An arginine on the face of a helix, with two more arginines nearby and a leucine one turn away, marked the site on this target, a UPF0033 domain-containing protein from Hyphomicrobiales. The binder was an antibody Fv, numbered here sequentially along each chain. All structures and binding effects were computed rather than measured, and they could be mistaken.

Target: MPVDADPGKPGSEQPDSDQPDSDLPRLLDLKGLKCPLPALHTRRALERATPGQRFEVVCTDPMAVIDIPHLVRQLGDIVESSERRAVELVFRIRKA

Starting design: VH: QVQLQESGPGLVAPSQSLSITCTVSGFSLTKYDVNWVRQPPGKGLEWLGMIEPDGKTDYNSALKSRLSISKDNSKSQVFLKMNSLHTDDTARYYCAREKDLALKYWGQGTTVTVSS VL: DIVLTQSPASLSASVGETVTITCRASGNVRNYLAWYQQKQGKSPQLLVYYVSMLADGVPSRFSGSGSGTQYSLKINSLQPDDFGSYYCQHDGAGVTFGGGTKLEIK

That arginine, target R44, began in salt bridges with heavy-chain E98 and light-chain D91. The same helical face carried L37, L40, H41, R43, E47 and R48, while target R26 lay on a strand. Each variant was built on the best design so far, the baseline, and compared with it.

## Light-chain Y50→I

Scoring placed Y50→I above the starting design in predicted binding. Both side chains at this CDR-L2 position packed against target L40, and the compact, branched isoleucine may have fitted that leucine better than a broad ring. The binder also shifted, and light-chain R30 stopped packing against target E47. This variant became the baseline.

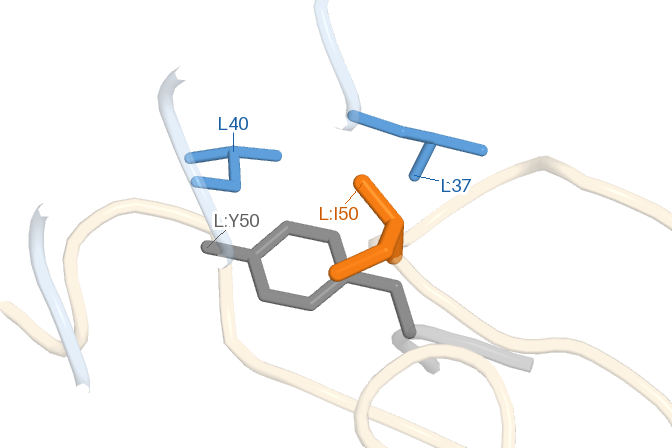
Light-chain Y50→I near target L37 and L40, with the old side chain gray, the new one orange and target residues blue. Each close-up shows one of several predicted models, with close polar atoms joined by dashes; a bond that most other predictions lack is treated as absent in the text.

## Light-chain Y32→M

For Y32→M in CDR-L1, the prediction was poorer binding. Tyrosine had lain against target L40, R43 and R44 and hydrogen-bonded to the L40 backbone, whereas methionine touched only R43. The shifted binder gained contacts elsewhere, but these apparently could not replace the ring, its hydroxyl and a lost salt bridge between light-chain R30 and target E47.

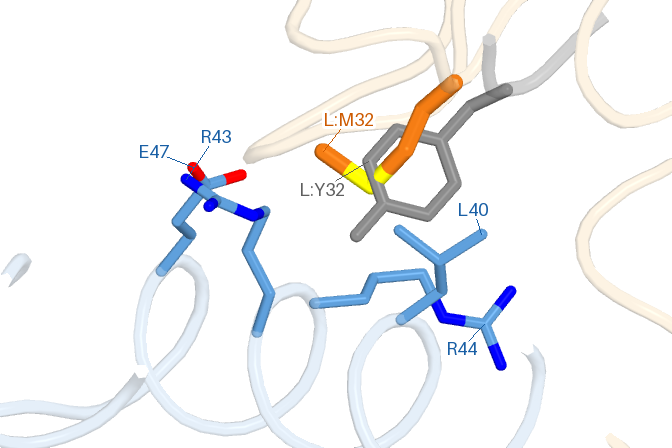
Light-chain Y32→M beside target L40, R43, R44 and E47.

## Heavy-chain K56→I

The computed outcome of K56→I was a large loss of binding. In the baseline, this CDR-H2 lysine hydrogen-bonded to the backbone of target R48. Isoleucine's side chain could not do so and may have been too greasy for these polar surroundings, although no reliable complex emerged to test that reading.

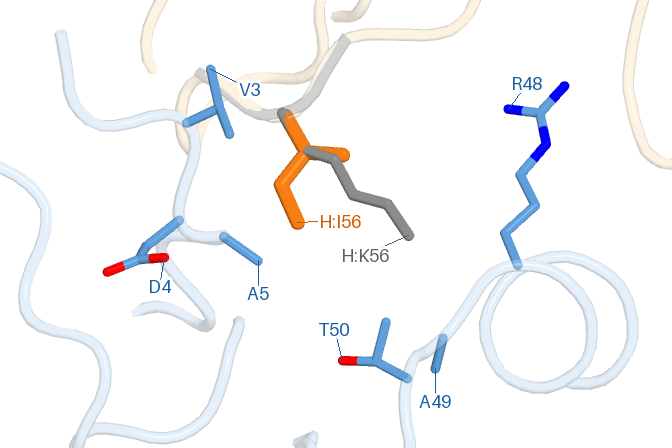
Heavy-chain K56→I, laid onto the baseline pose near target R48, A49 and T50.

## Heavy-chain M50→E

M50→E reduced modelled binding relative to the baseline. Methionine had only grazed target R48, and glutamate formed a salt bridge with it. However, the binder moved and heavy-chain D33 lost its own bridge to R48, so the mutation seems to have traded one partner for another while crowding acids together.

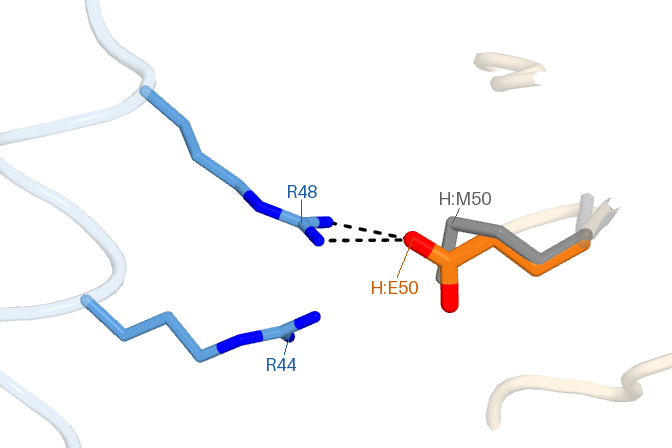
Heavy-chain M50→E near target R44 and R48, with the old binder laid onto the new pose.

## Light-chain Y32→E

Y32→E was predicted to weaken binding greatly. Glutamate still packed against target L40 and R43, and it added a salt bridge to R43, but the hydrogen bond to the L40 backbone and the packing on R44 disappeared. Further bridges from the heavy chain did not rescue the shifted complex, suggesting that tyrosine's fit mattered more than charge pairing.

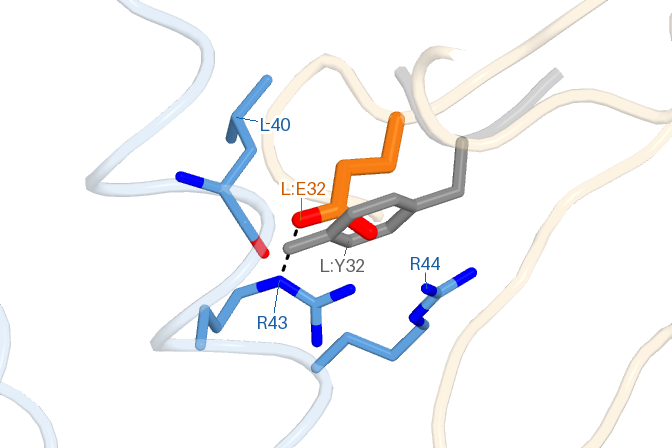
Light-chain Y32→E beside target L40, R43 and R44.

## Light-chain D91→N

D91→N came out above the baseline in predicted binding. This CDR-L3 aspartate had formed salt bridges with target R44 and R48; asparagine instead hydrogen-bonded to R44, with a backbone bond among the links. As the pose adjusted, heavy-chain D100 met target L37 and light-chain Y32 gained a hydrogen bond to target R43.

With other acids already nearby, a neutral amide may have kept useful bonding at a lower cost of shedding water. The mutation joined Y50→I in the baseline.

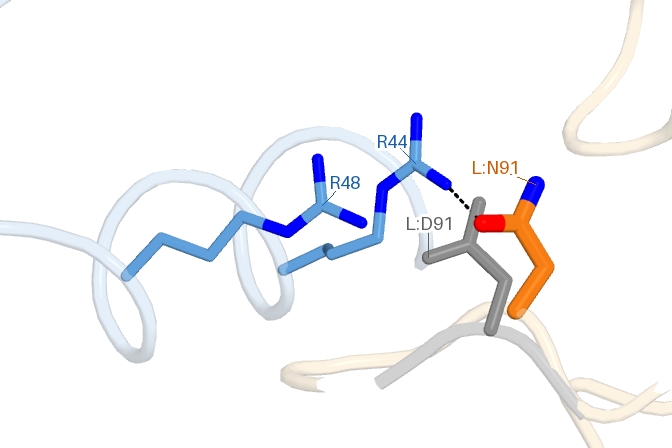
Light-chain D91→N beside target R44 and R48.

## Light-chain G92→L

For G92→L, the verdict was essentially unchanged predicted binding. Leucine kept this CDR-L3 position's backbone hydrogen bond to target R48 and added packing against R43, R44 and E47. The accompanying shift cost several contacts, including the bridge from light-chain R30 to target E47, so gains and losses may have cancelled. Glycine stayed.

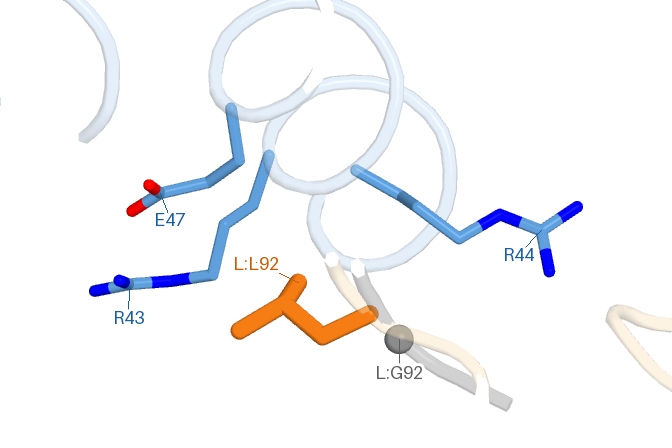
Light-chain G92→L against target R43, R44 and E47.

## Heavy-chain K31→R

K31→R produced no real change in computed binding. The CDR-H1 lysine had brushed target D29, and arginine merely brushed L27. Exchanging one long, positive side chain for another probably mattered little this far toward the rim, and lysine was kept.

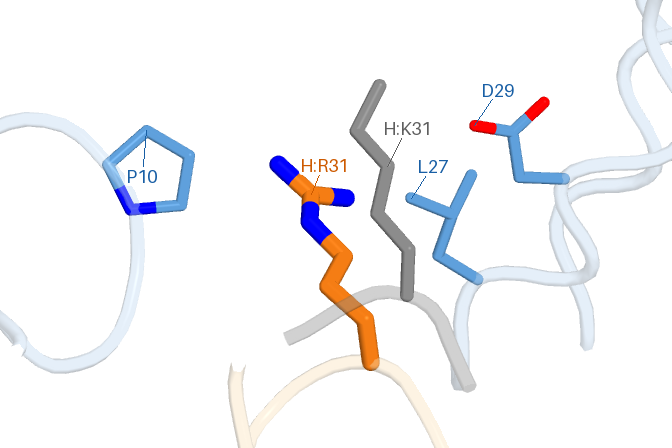
Heavy-chain K31→R near target P10, L27 and D29.

## Heavy-chain D33→E

Modelled binding with D33→E was comparable to the baseline. This CDR-H1 aspartate now made only glancing contact with target R44 and R48, whereas the longer glutamate reached R48 for a salt bridge. The extra flexibility may have offset that attraction, and the mutation was not carried forward.

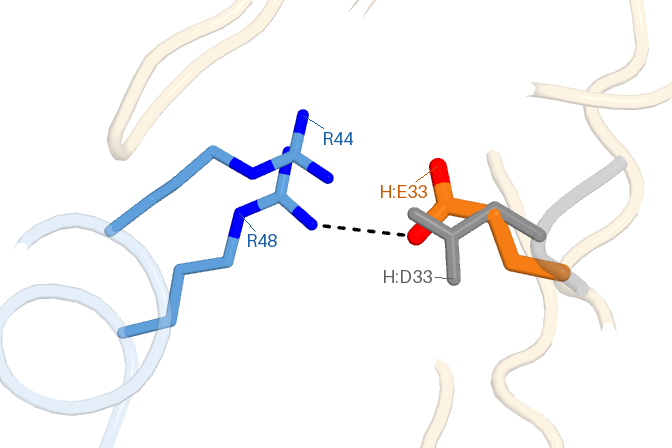
Heavy-chain D33→E near target R44 and R48.

## Heavy-chain K56→D

K56→D was predicted to leave binding about the same. In this baseline the lysine sat near the like charge of target R26, and aspartate turned that repulsion into a salt bridge as the binder shifted. Tolerance of either charge, set against isoleucine's result on an earlier baseline, hinted that polarity mattered more than sign. Lysine remained.

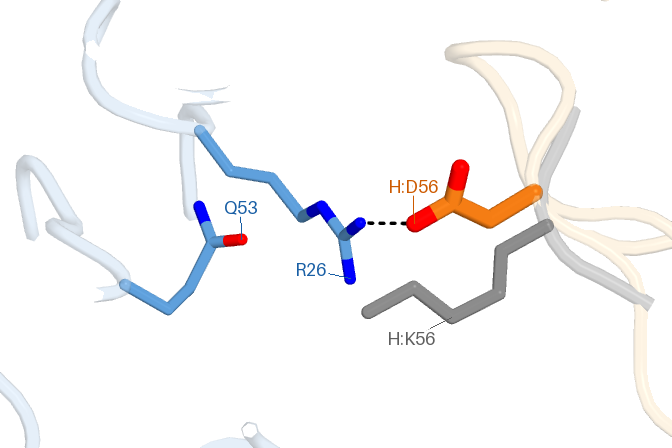
Heavy-chain K56→D near target R26 and Q53.

## Light-chain Y32→M alongside N91

On the updated baseline, Y32→M ranked lower in predicted binding. Tyrosine now hydrogen-bonded to target R43 and the backbones of L40 and R44, besides packing against all three. Methionine retained only the R43 packing, and light-chain N91 lost its backbone bond to target R44, suggesting that the tyrosine also helped position neighbouring contacts.

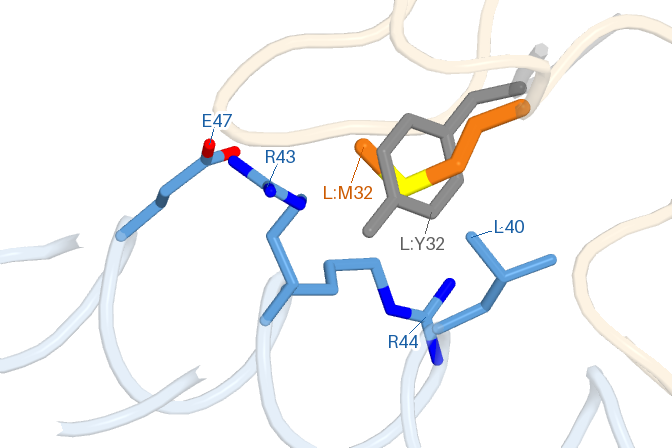
Light-chain Y32→M near target L40, R43, R44 and E47.

## Light-chain N91→P

The prediction for N91→P was far poorer binding. Asparagine had been hydrogen-bonded to target R44, and with proline the binder found no convincing placement. Proline lacks both a polar side chain and a backbone NH, and its rigid ring may also have distorted CDR-L3.

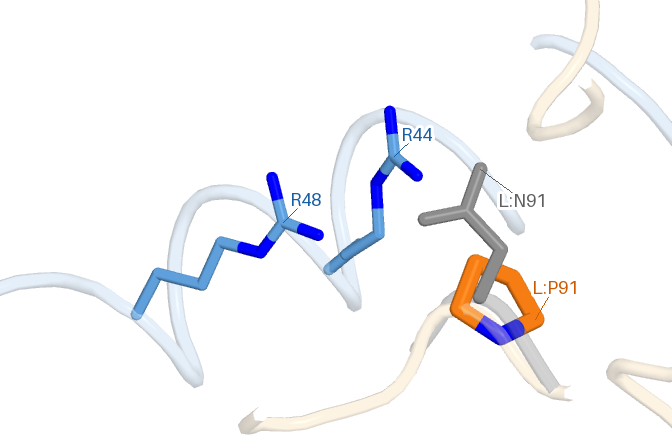
Light-chain N91→P, laid onto the baseline pose beside target R44 and R48.

## Light-chain M53→L

M53→L brought no appreciable change in computed binding. The CDR-L2 methionine had just skimmed target P36, and leucine made no consistent contact. There was apparently little to lose at this edge, and methionine stayed.

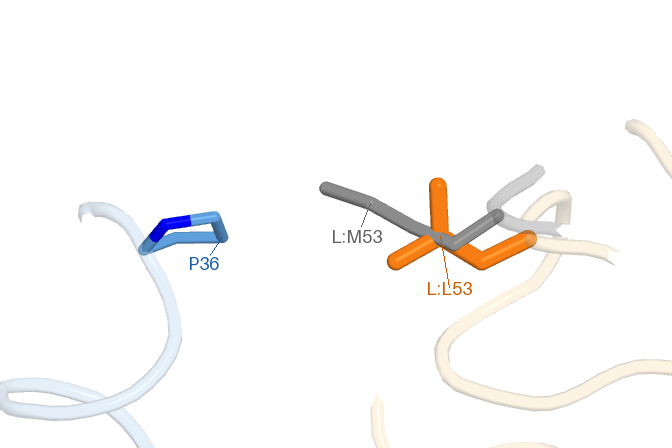
Light-chain M53→L near target P36.

## Heavy-chain L101→Y

L101→Y sharply reduced predicted binding relative to the baseline. This CDR-H3 leucine had nestled against target L40, H41 and R44. The variant gave no trustworthy pose, so the cause remained uncertain, but a larger, rigid ring may not have fitted against the helix.

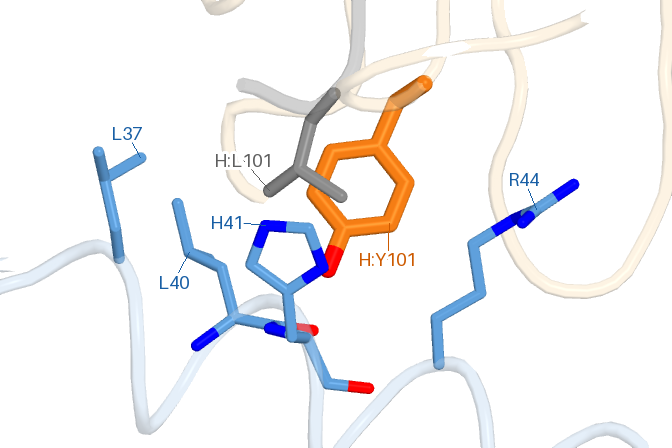
Heavy-chain L101→Y near target L37, L40, H41 and R44.

## Heavy-chain E98→D

E98→D was predicted to strengthen binding. Both acids at this CDR-H3 position formed a salt bridge with target R44. Elsewhere, heavy-chain P53 came to rest on target R26 and heavy-chain D100 left target L37. These contacts did not clearly explain the gain, though a shorter side chain gives up less freedom on binding. The mutation entered the baseline.

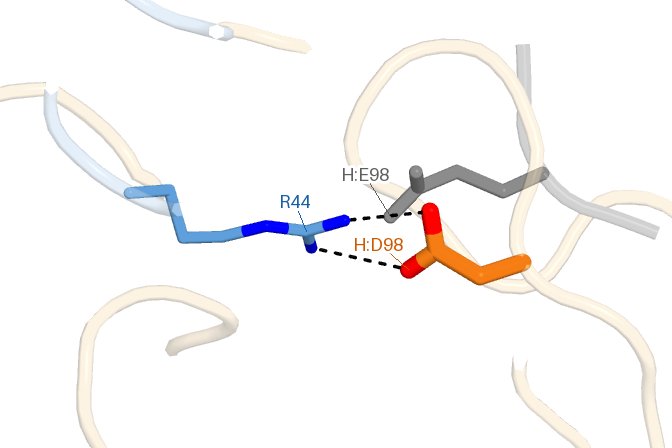
Heavy-chain E98→D beside target R44.

## Light-chain Y49→D

Y49→D fell below the baseline in modelled binding. Neither residue at this framework position held a contact with the target, so the effect was probably indirect, perhaps through weaker support for the loops. The binder shifted, drawing CDR-H3 onto target L37 and H41 while light-chain Y32 lost its bond to the target R44 backbone.

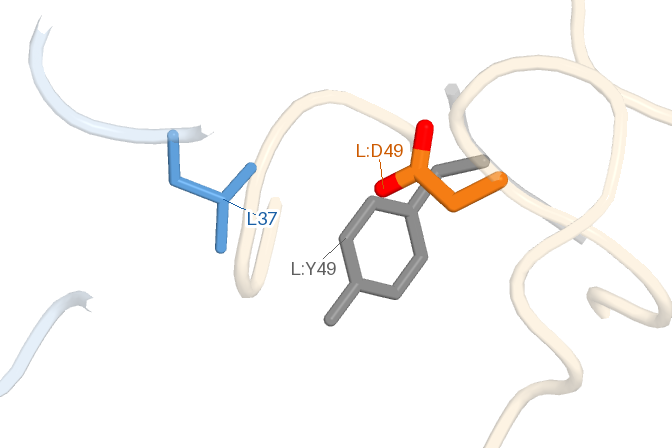
Light-chain Y49→D, shown with target L37.

## Light-chain G92→Y

For G92→Y, the forecast was much poorer binding. Glycine had made a backbone hydrogen bond to target R48, and the tyrosine variant could not be placed with confidence. Since leucine had been tolerated here, the likelier problem was the ring's bulk and rigidity rather than the loss of glycine itself.

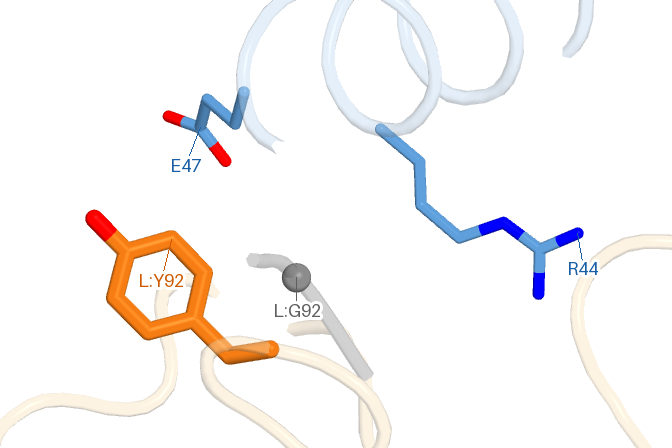
Light-chain G92→Y near target R44 and E47.

## What the target favored

The best design combined light-chain Y50→I and D91→N with heavy-chain E98→D. Its predicted binding was far better than that of the starting design, and its interface was modelled with confidence.

Final design: VH: QVQLQESGPGLVAPSQSLSITCTVSGFSLTKYDVNWVRQPPGKGLEWLGMIEPDGKTDYNSALKSRLSISKDNSKSQVFLKMNSLHTDDTARYYCARDKDLALKYWGQGTTVTVSS VL: DIVLTQSPASLSASVGETVTITCRASGNVRNYLAWYQQKQGKSPQLLVYIVSMLADGVPSRFSGSGSGTQYSLKINSLQPDDFGSYYCQHNGAGVTFGGGTKLEIK

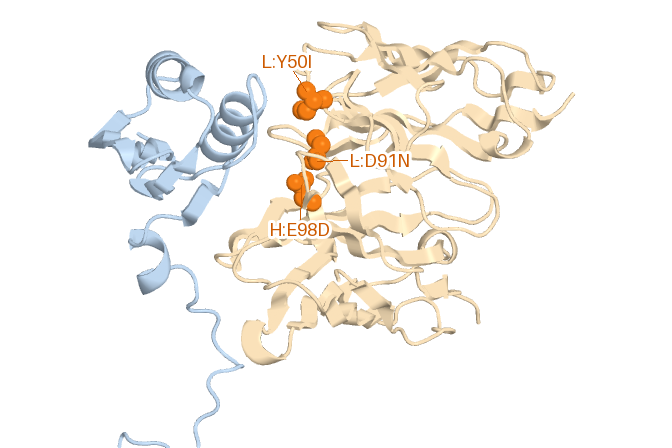
The final complex, with the target pale blue, the binder pale orange and the side chains that differ from the start as orange spheres.

The predictions favored a close fit around target L40 and R44. That meant aliphatic side chains at heavy-chain 101 and light-chain 50, and a tyrosine at light-chain 32 that both packed on the helix and bonded to its backbone. Target R44 was best served by a short acid at heavy-chain 98 and a neutral amide at light-chain 91. Around this core, heavy-chain D33 and E52 paired with target R48 and R26, respectively, and light-chain R30 with target E47, although those three residues were little tested or untested.

The predictions argued against tyrosine at heavy-chain 101 or light-chain 92, proline at light-chain 91, a hydrophobic residue at heavy-chain 56 and an acid in place of framework light-chain Y49. Despite the site's many arginines, adding an acid never improved computed binding, so the models favored preserving packing and backbone hydrogen bonds over collecting more salt bridges.